# A minibinder against the Vibrio type 4 pilus major pilin

The target was the major pilin of a Vibrio type 4 pilus.

Target sequence: MKKIVITALAIGVSIATNFSSANVVGTAKRGYETYLTAQSIIEEPRKIVALKISIDSLYQGEANYDGLSNELLINAGKISKDTDPRELEVSTFDIGDDVDAGYRIKLTNVREDTCKQFVRQLHETKFIKRMDIYNSKMIMVDSCQKDSLPYKGNNTVIFSQEYSS

Starting binder: SSEEKEAEEILRKFISGLSGDLDEIAEDANNEELLEKLKQLVGFFEEILEAGLSNEEIRKAAKKMIESLKEIIAKAQ

All structures and outcomes here came from computational prediction, and none was measured in an assay.

## The charged edges and helix 1

The first variant combined D21->E and E47->K in the binder. D21 had packed against and hydrogen-bonded to the target's Y35, while E47 had touched target T27 and formed a salt bridge with R30. The pair was predicted to be harmful, and no reliable pose emerged. A lysine facing R30 or an overlong acid beside Y35 could have been responsible.

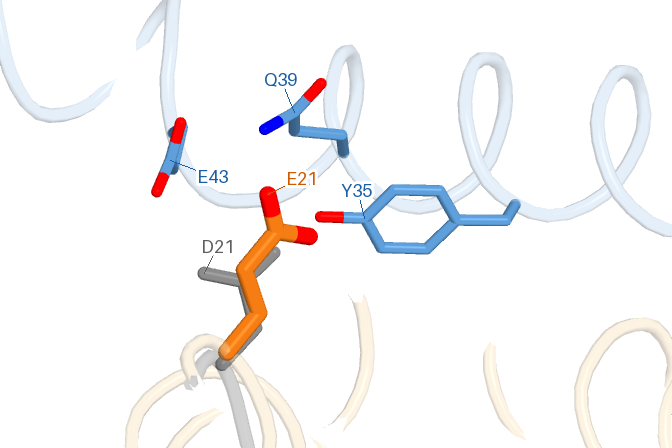
D21->E laid onto the earlier pose near target Y35, Q39 and E43, with the old side chain gray, the new one orange and target residues blue. Here and below, any dashes link polar atoms that lie close in one sampled model; only those that persist from model to model count as bonds in the text.

E24->K reversed a binder charge that had sat close to the target's E43. Predicted affinity was much higher, and this variant became the baseline. The lysine formed a salt bridge with E43 and packed against target I42 and R46. Replacing repulsion with attraction probably outweighed both the nearby positive charge of R46 and the loss of binder E47's salt bridge.

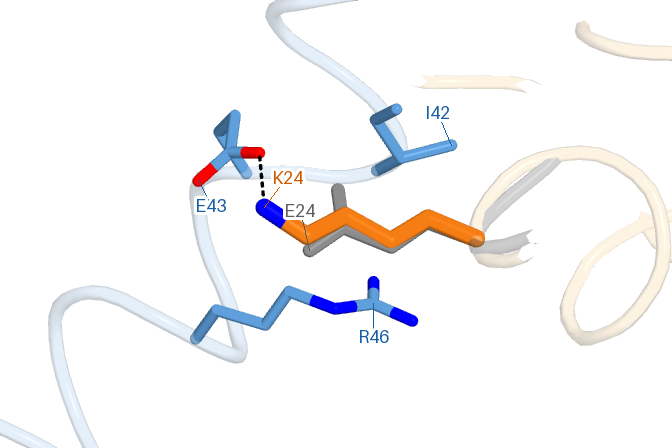
E24->K with target I42, E43 and R46.

K13->F replaced a helix 1 lysine that had rested on the target's Y32. Predicted affinity fell. The phenylalanine found no lasting contact, and binder D21 and D28 lost hydrogen bonds to target Q39 and Q121. A flexible chain apparently reached Y32 more readily than a rigid ring could.

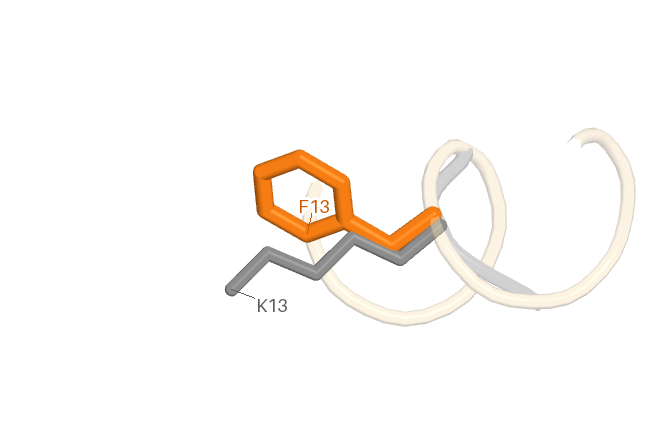
K13->F, with no target residue close enough to draw.

## Helix 2 and the hydrophobic centre

E33->D and F44->V came together on helix 2. E33 had touched target I41 and the like-charged D113, and F44 had covered target T27, R30, G31 and T34. This variant was predicted to be helpful and became the baseline. D33 hydrogen-bonded to target Q117, V44 sat on G31, and binder E47 regained its salt bridge with R30. Less repulsion from D113 or less crowding near R30 might explain the gain, but neither mutation was tested alone.

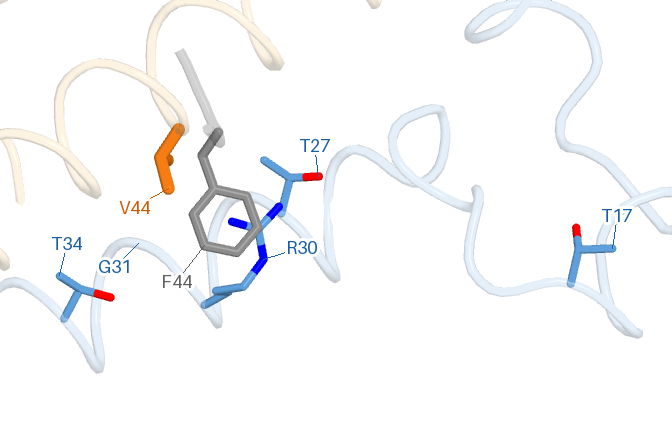
F44->V with target T27, R30, G31 and T34.

On helix 1, L11->I accompanied F14->H. L11 had packed on the target's A28, and F14 across its G31, Y32 and Y35. Predicted affinity dropped sharply. The pose shifted, leaving I11 against target L9 and H14 with only Y32. A polar ring may have suited this hydrophobic patch poorly, though the branched isoleucine could also have disturbed the fit.

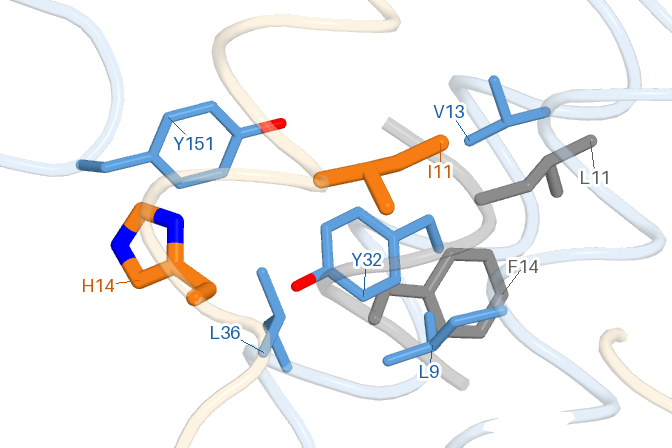
F14->H and L11->I with target residues including L9 and Y32, the old binder laid onto the new pose.

Another variant paired F14->L, at that same G31, Y32 and Y35 patch, with Q40->E, where the glutamine had only grazed target T34. It was predicted to be harmless, with no real gain, so the baseline stayed. L14 kept all the phenylalanine's partners and E40 packed on T34, while binder I10 lost target Y32. The patch seemed not to require an aromatic ring.

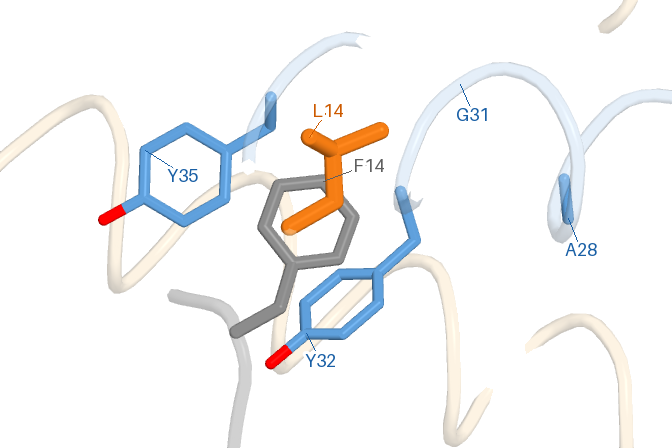
F14->L with target A28, G31, Y32 and Y35.

E3->L and L34->P changed one residue in each interface helix. E3 had brushed the target's V25, whereas L34 had packed against its A38, I41 and I42. The combination was predicted to be very harmful and gave no dependable pose. Proline was the likelier cause, since it removes a backbone hydrogen bond from a helix and would also have shortened a well-placed side chain.

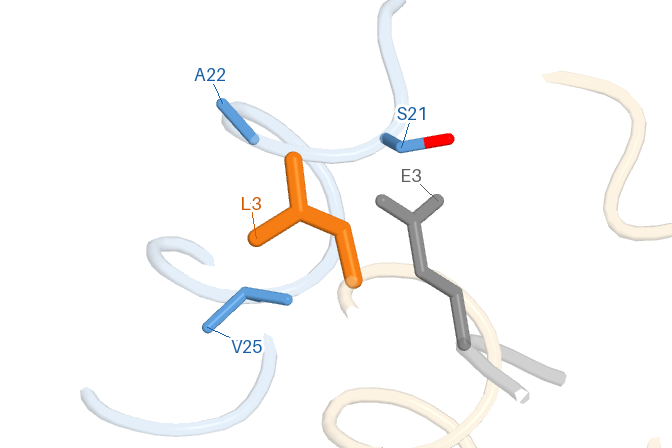
E3->L with target S21, A22 and V25.

K37->A and L41->F redistributed bulk along helix 2. K37 had lain on target T34 and T37, and L41 on G31, T34 and Y35. Predicted affinity was far lower. A37 hardly reached the target, and F41 kept T34 and Y35 but lost G31. The missing lysine packing, an awkwardly large ring, or both could have accounted for this.

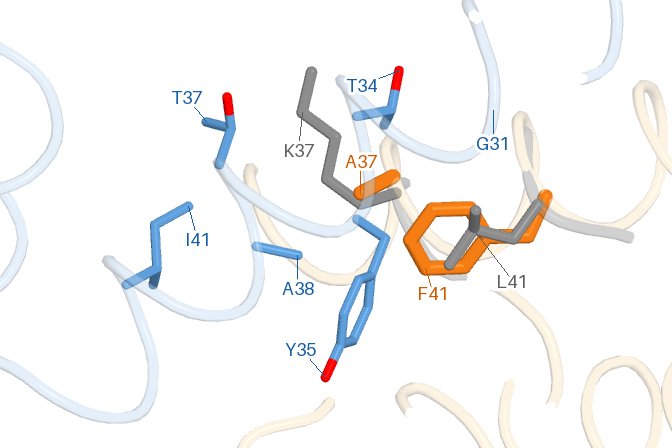
L41->F and K37->A with target G31, T34, Y35, T37, A38 and I41.

F14->L was then tried alone, again replacing the ring over target G31, Y32 and Y35. Predicted affinity was essentially unchanged, and the mutation was not kept. Leucine again held those contacts while binder I10 lost Y32. This also suggested that Q40->E had done little in the earlier pair.

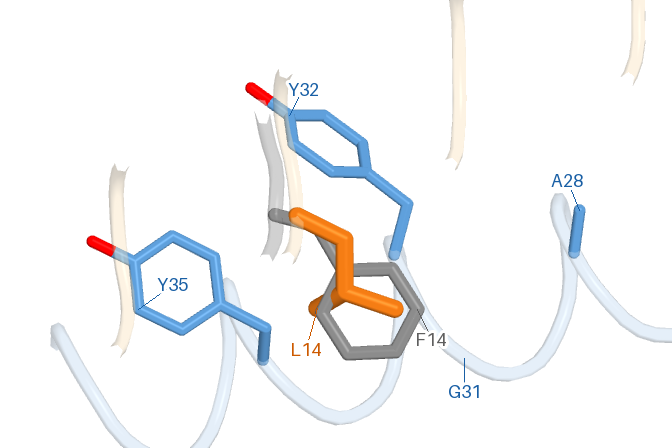
F14->L on its own with target A28, G31, Y32 and Y35.

## Helix 3

K64->E reversed a binder charge that had made no sustained contact with the target. The change was predicted to be harmless but no better, and the baseline stood. E64 likewise stayed clear, so despite small contact changes elsewhere, its charge probably mattered little.

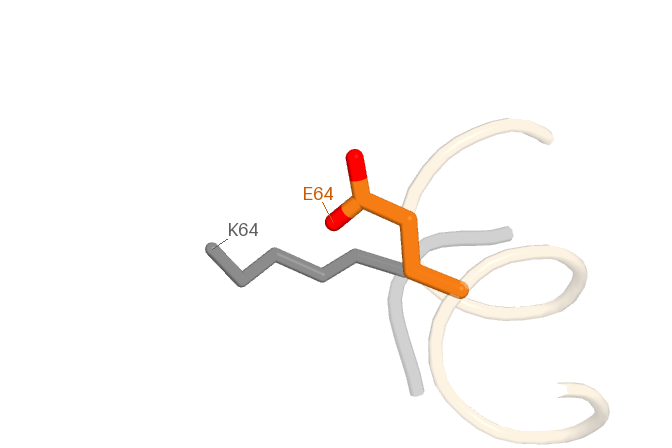
K64->E, with no target residue close enough to draw.

## The salt bridges and the helix 1 face

K24->Y and E47->S altered opposite edges of the interface. K24 had packed on target E43 and R46, bridging to E43, and E47 had touched T27 and bridged to R30. Predicted affinity fell steeply. Y24 retained only R46, and S47 scarcely met T27. Losing both salt bridges was the likely reason, although their shares could not be separated.

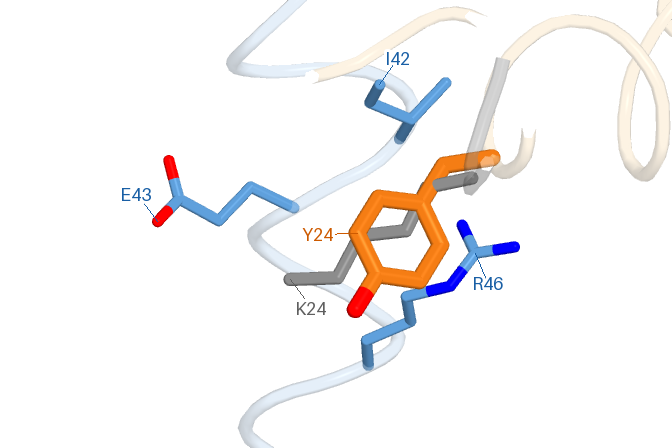
K24->Y with target I42, E43 and R46.

A7->L and L18->H both fell on helix 1, where A7 had nestled against target V24 and V25 and L18 against Y35. Together they were predicted to be severely harmful, and the binder could not be placed with confidence. Leucine may have overfilled the alanine's space, or histidine may have been too polar for its site.

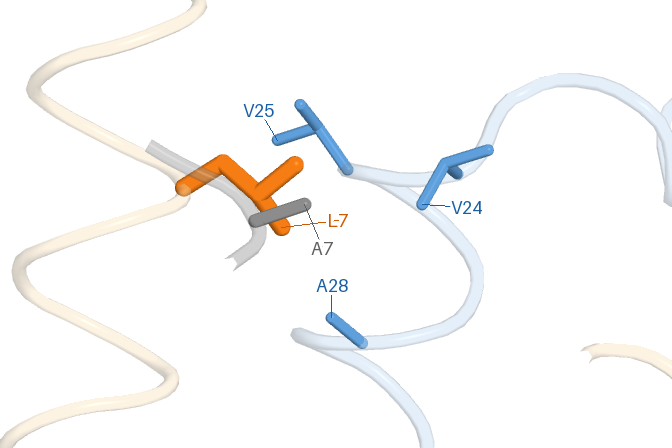
A7->L laid onto the earlier pose with target V24, V25 and A28.

D28->K and N31->K added positive charge around the binder's first loop. D28 had packed on target I42 and bridged to R46, while N31 had hydrogen-bonded to Q117 and R120. Predicted affinity was lower. K28 kept only I42, K31 made glancing contacts with target I41 and Q121, and binder E27 lost its own bridge to R46. Lysines were plausibly a poor match for a surface presenting arginines.

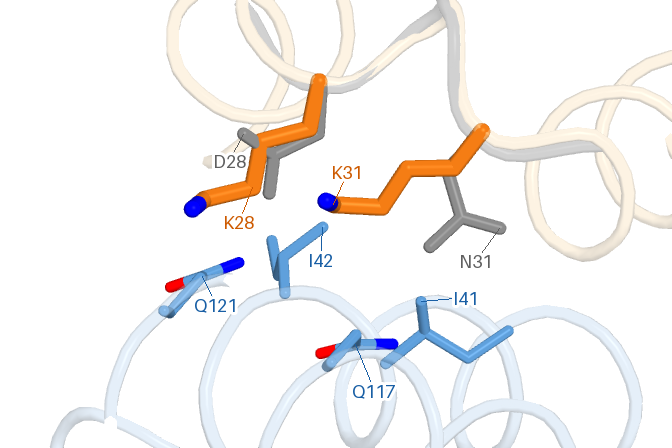
N31->K and D28->K with target I41, I42, Q117 and Q121.

## Around Y35 and the interface rim

F14->L returned alongside L41->I. F14 had covered target G31, Y32 and Y35, and L41 had touched G31, T34 and Y35. Predicted affinity rose, making this the baseline. L14 preserved its contacts, the binder's new I41 packed on T34 and Y35, and binder Q40 settled onto T34. Since F14->L alone had been neutral, the gain probably came from isoleucine, alone or in concert with L14. The contacts did not clearly show why.

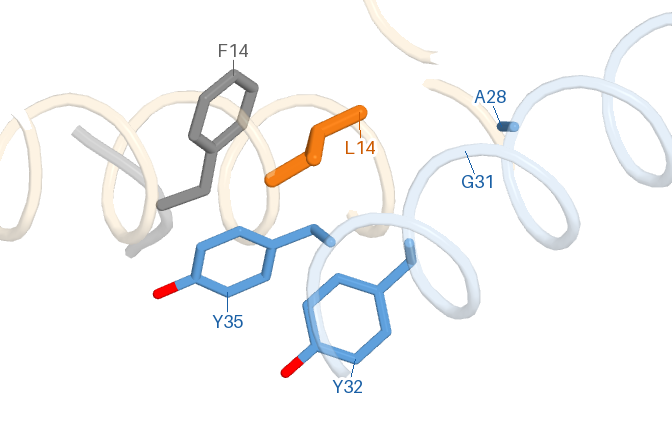
F14->L with target A28, G31, Y32 and Y35.

E3->H was combined with D33->I. E3 had lightly touched target S21 and V25, whereas D33 had a hydrogen bond to Q117 and, in this baseline, a salt bridge with R120. The variant was predicted to be harmful. H3 packed on V25, I33 met target D113, and binder K37 gained a bridge to D113. These contacts apparently failed to replace the aspartate's polar bonds, though H3 may have contributed to the loss.

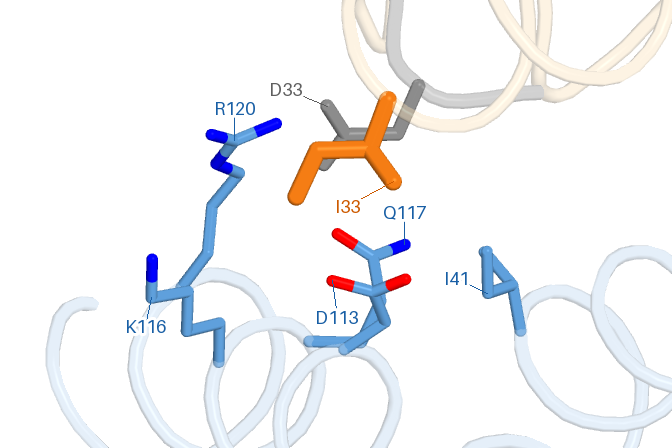
D33->I with target I41, D113, K116, Q117 and R120.

K13->H and I41->V shortened two binder side chains, the first of which had packed on target Y32 and the second on T34 and Y35. Predicted affinity declined. H13 only skimmed Y32, and V41 kept T34 but no longer reached Y35. Each had loosened its hold on a tyrosine, so either might have been the cause.

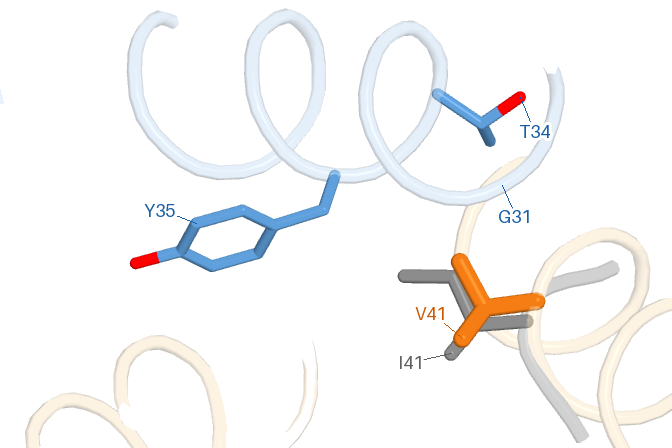
I41->V with target G31, T34 and Y35.

I25->V and A51->P changed binder residues that had only marginal contact with target I42 and V24, respectively. Predicted affinity stayed about level, and neither was carried forward. V25 remained peripheral to the interface, while P51 packed on target F19. Proline was perhaps tolerated here because it lay near the end of helix 2, beyond the main contacts.

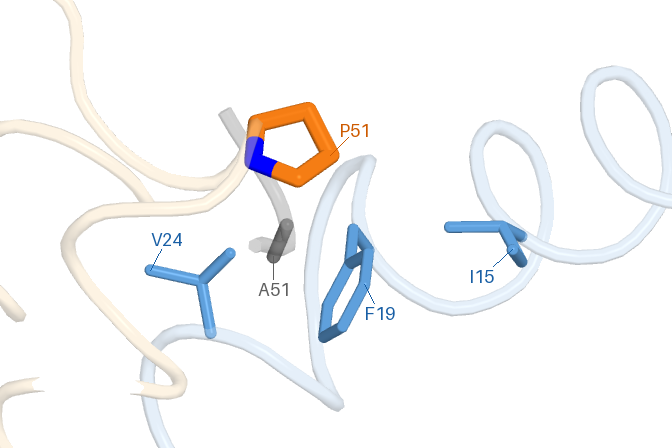
A51->P with target I15, F19 and V24.

I41->R put a charge where the binder's isoleucine had packed on target T34 and Y35. This single mutation was predicted to be very harmful, and no credible pose remained. A long, charged side chain probably could not be accommodated in the hydrophobic centre.

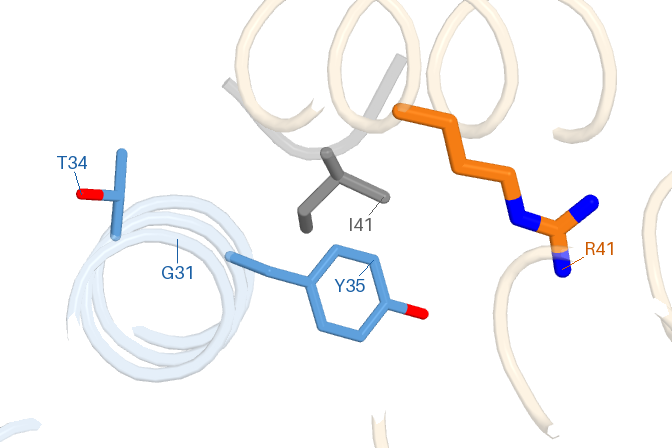
I41->R with target G31, T34 and Y35.

## What the target wants from a binder

The best design carried F14->L, E24->K, E33->D, L41->I and F44->V. Its interface was modelled with confidence, and its predicted affinity was far higher than that of the starting binder.

Final binder: SSEEKEAEEILRKLISGLSGDLDKIAEDANNEDLLEKLKQIVGVFEEILEAGLSNEEIRKAAKKMIESLKEIIAKAQ

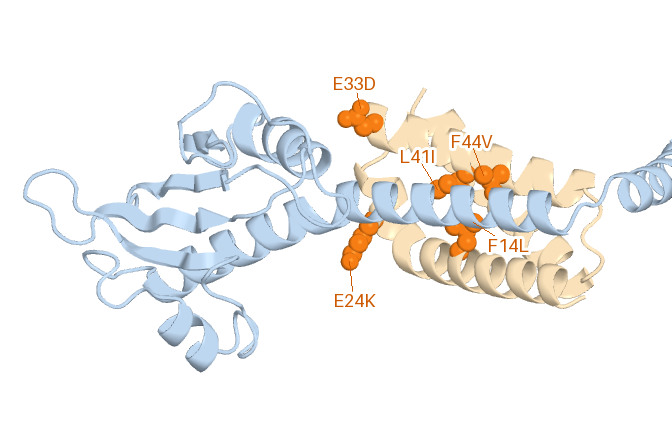
The final complex, with the target pale blue, the binder pale orange and side chains that differ from the start as orange spheres.

The predictions favored a hydrophobic centre over the target's G31, Y32, T34 and Y35. Binder position 14 accepted leucine or phenylalanine, and position 41 did best with isoleucine, paired with L14. The best design also had valine at 44 and retained A7, I10, L11, L18 and L34, with K13 and K37 lying along the target's surface.

Around that centre, they favored complementary polar groups: binder K24 opposite target E43, binder E27 and D28 opposite R46, and binder E47 opposite R30. Binder N31 and D33 met target Q117 and R120, and binder D21 hydrogen-bonded to Y35. Lysine at 24 gave the clearest single gain in predicted affinity.

The clearest things to avoid in the binder were an acid at 24, arginine at 41 and phenylalanine at 13. Paired mutations also argued, less directly, against proline at 34, extra bulk at 7, histidine at 14 or 18, and lysines facing the target's arginines.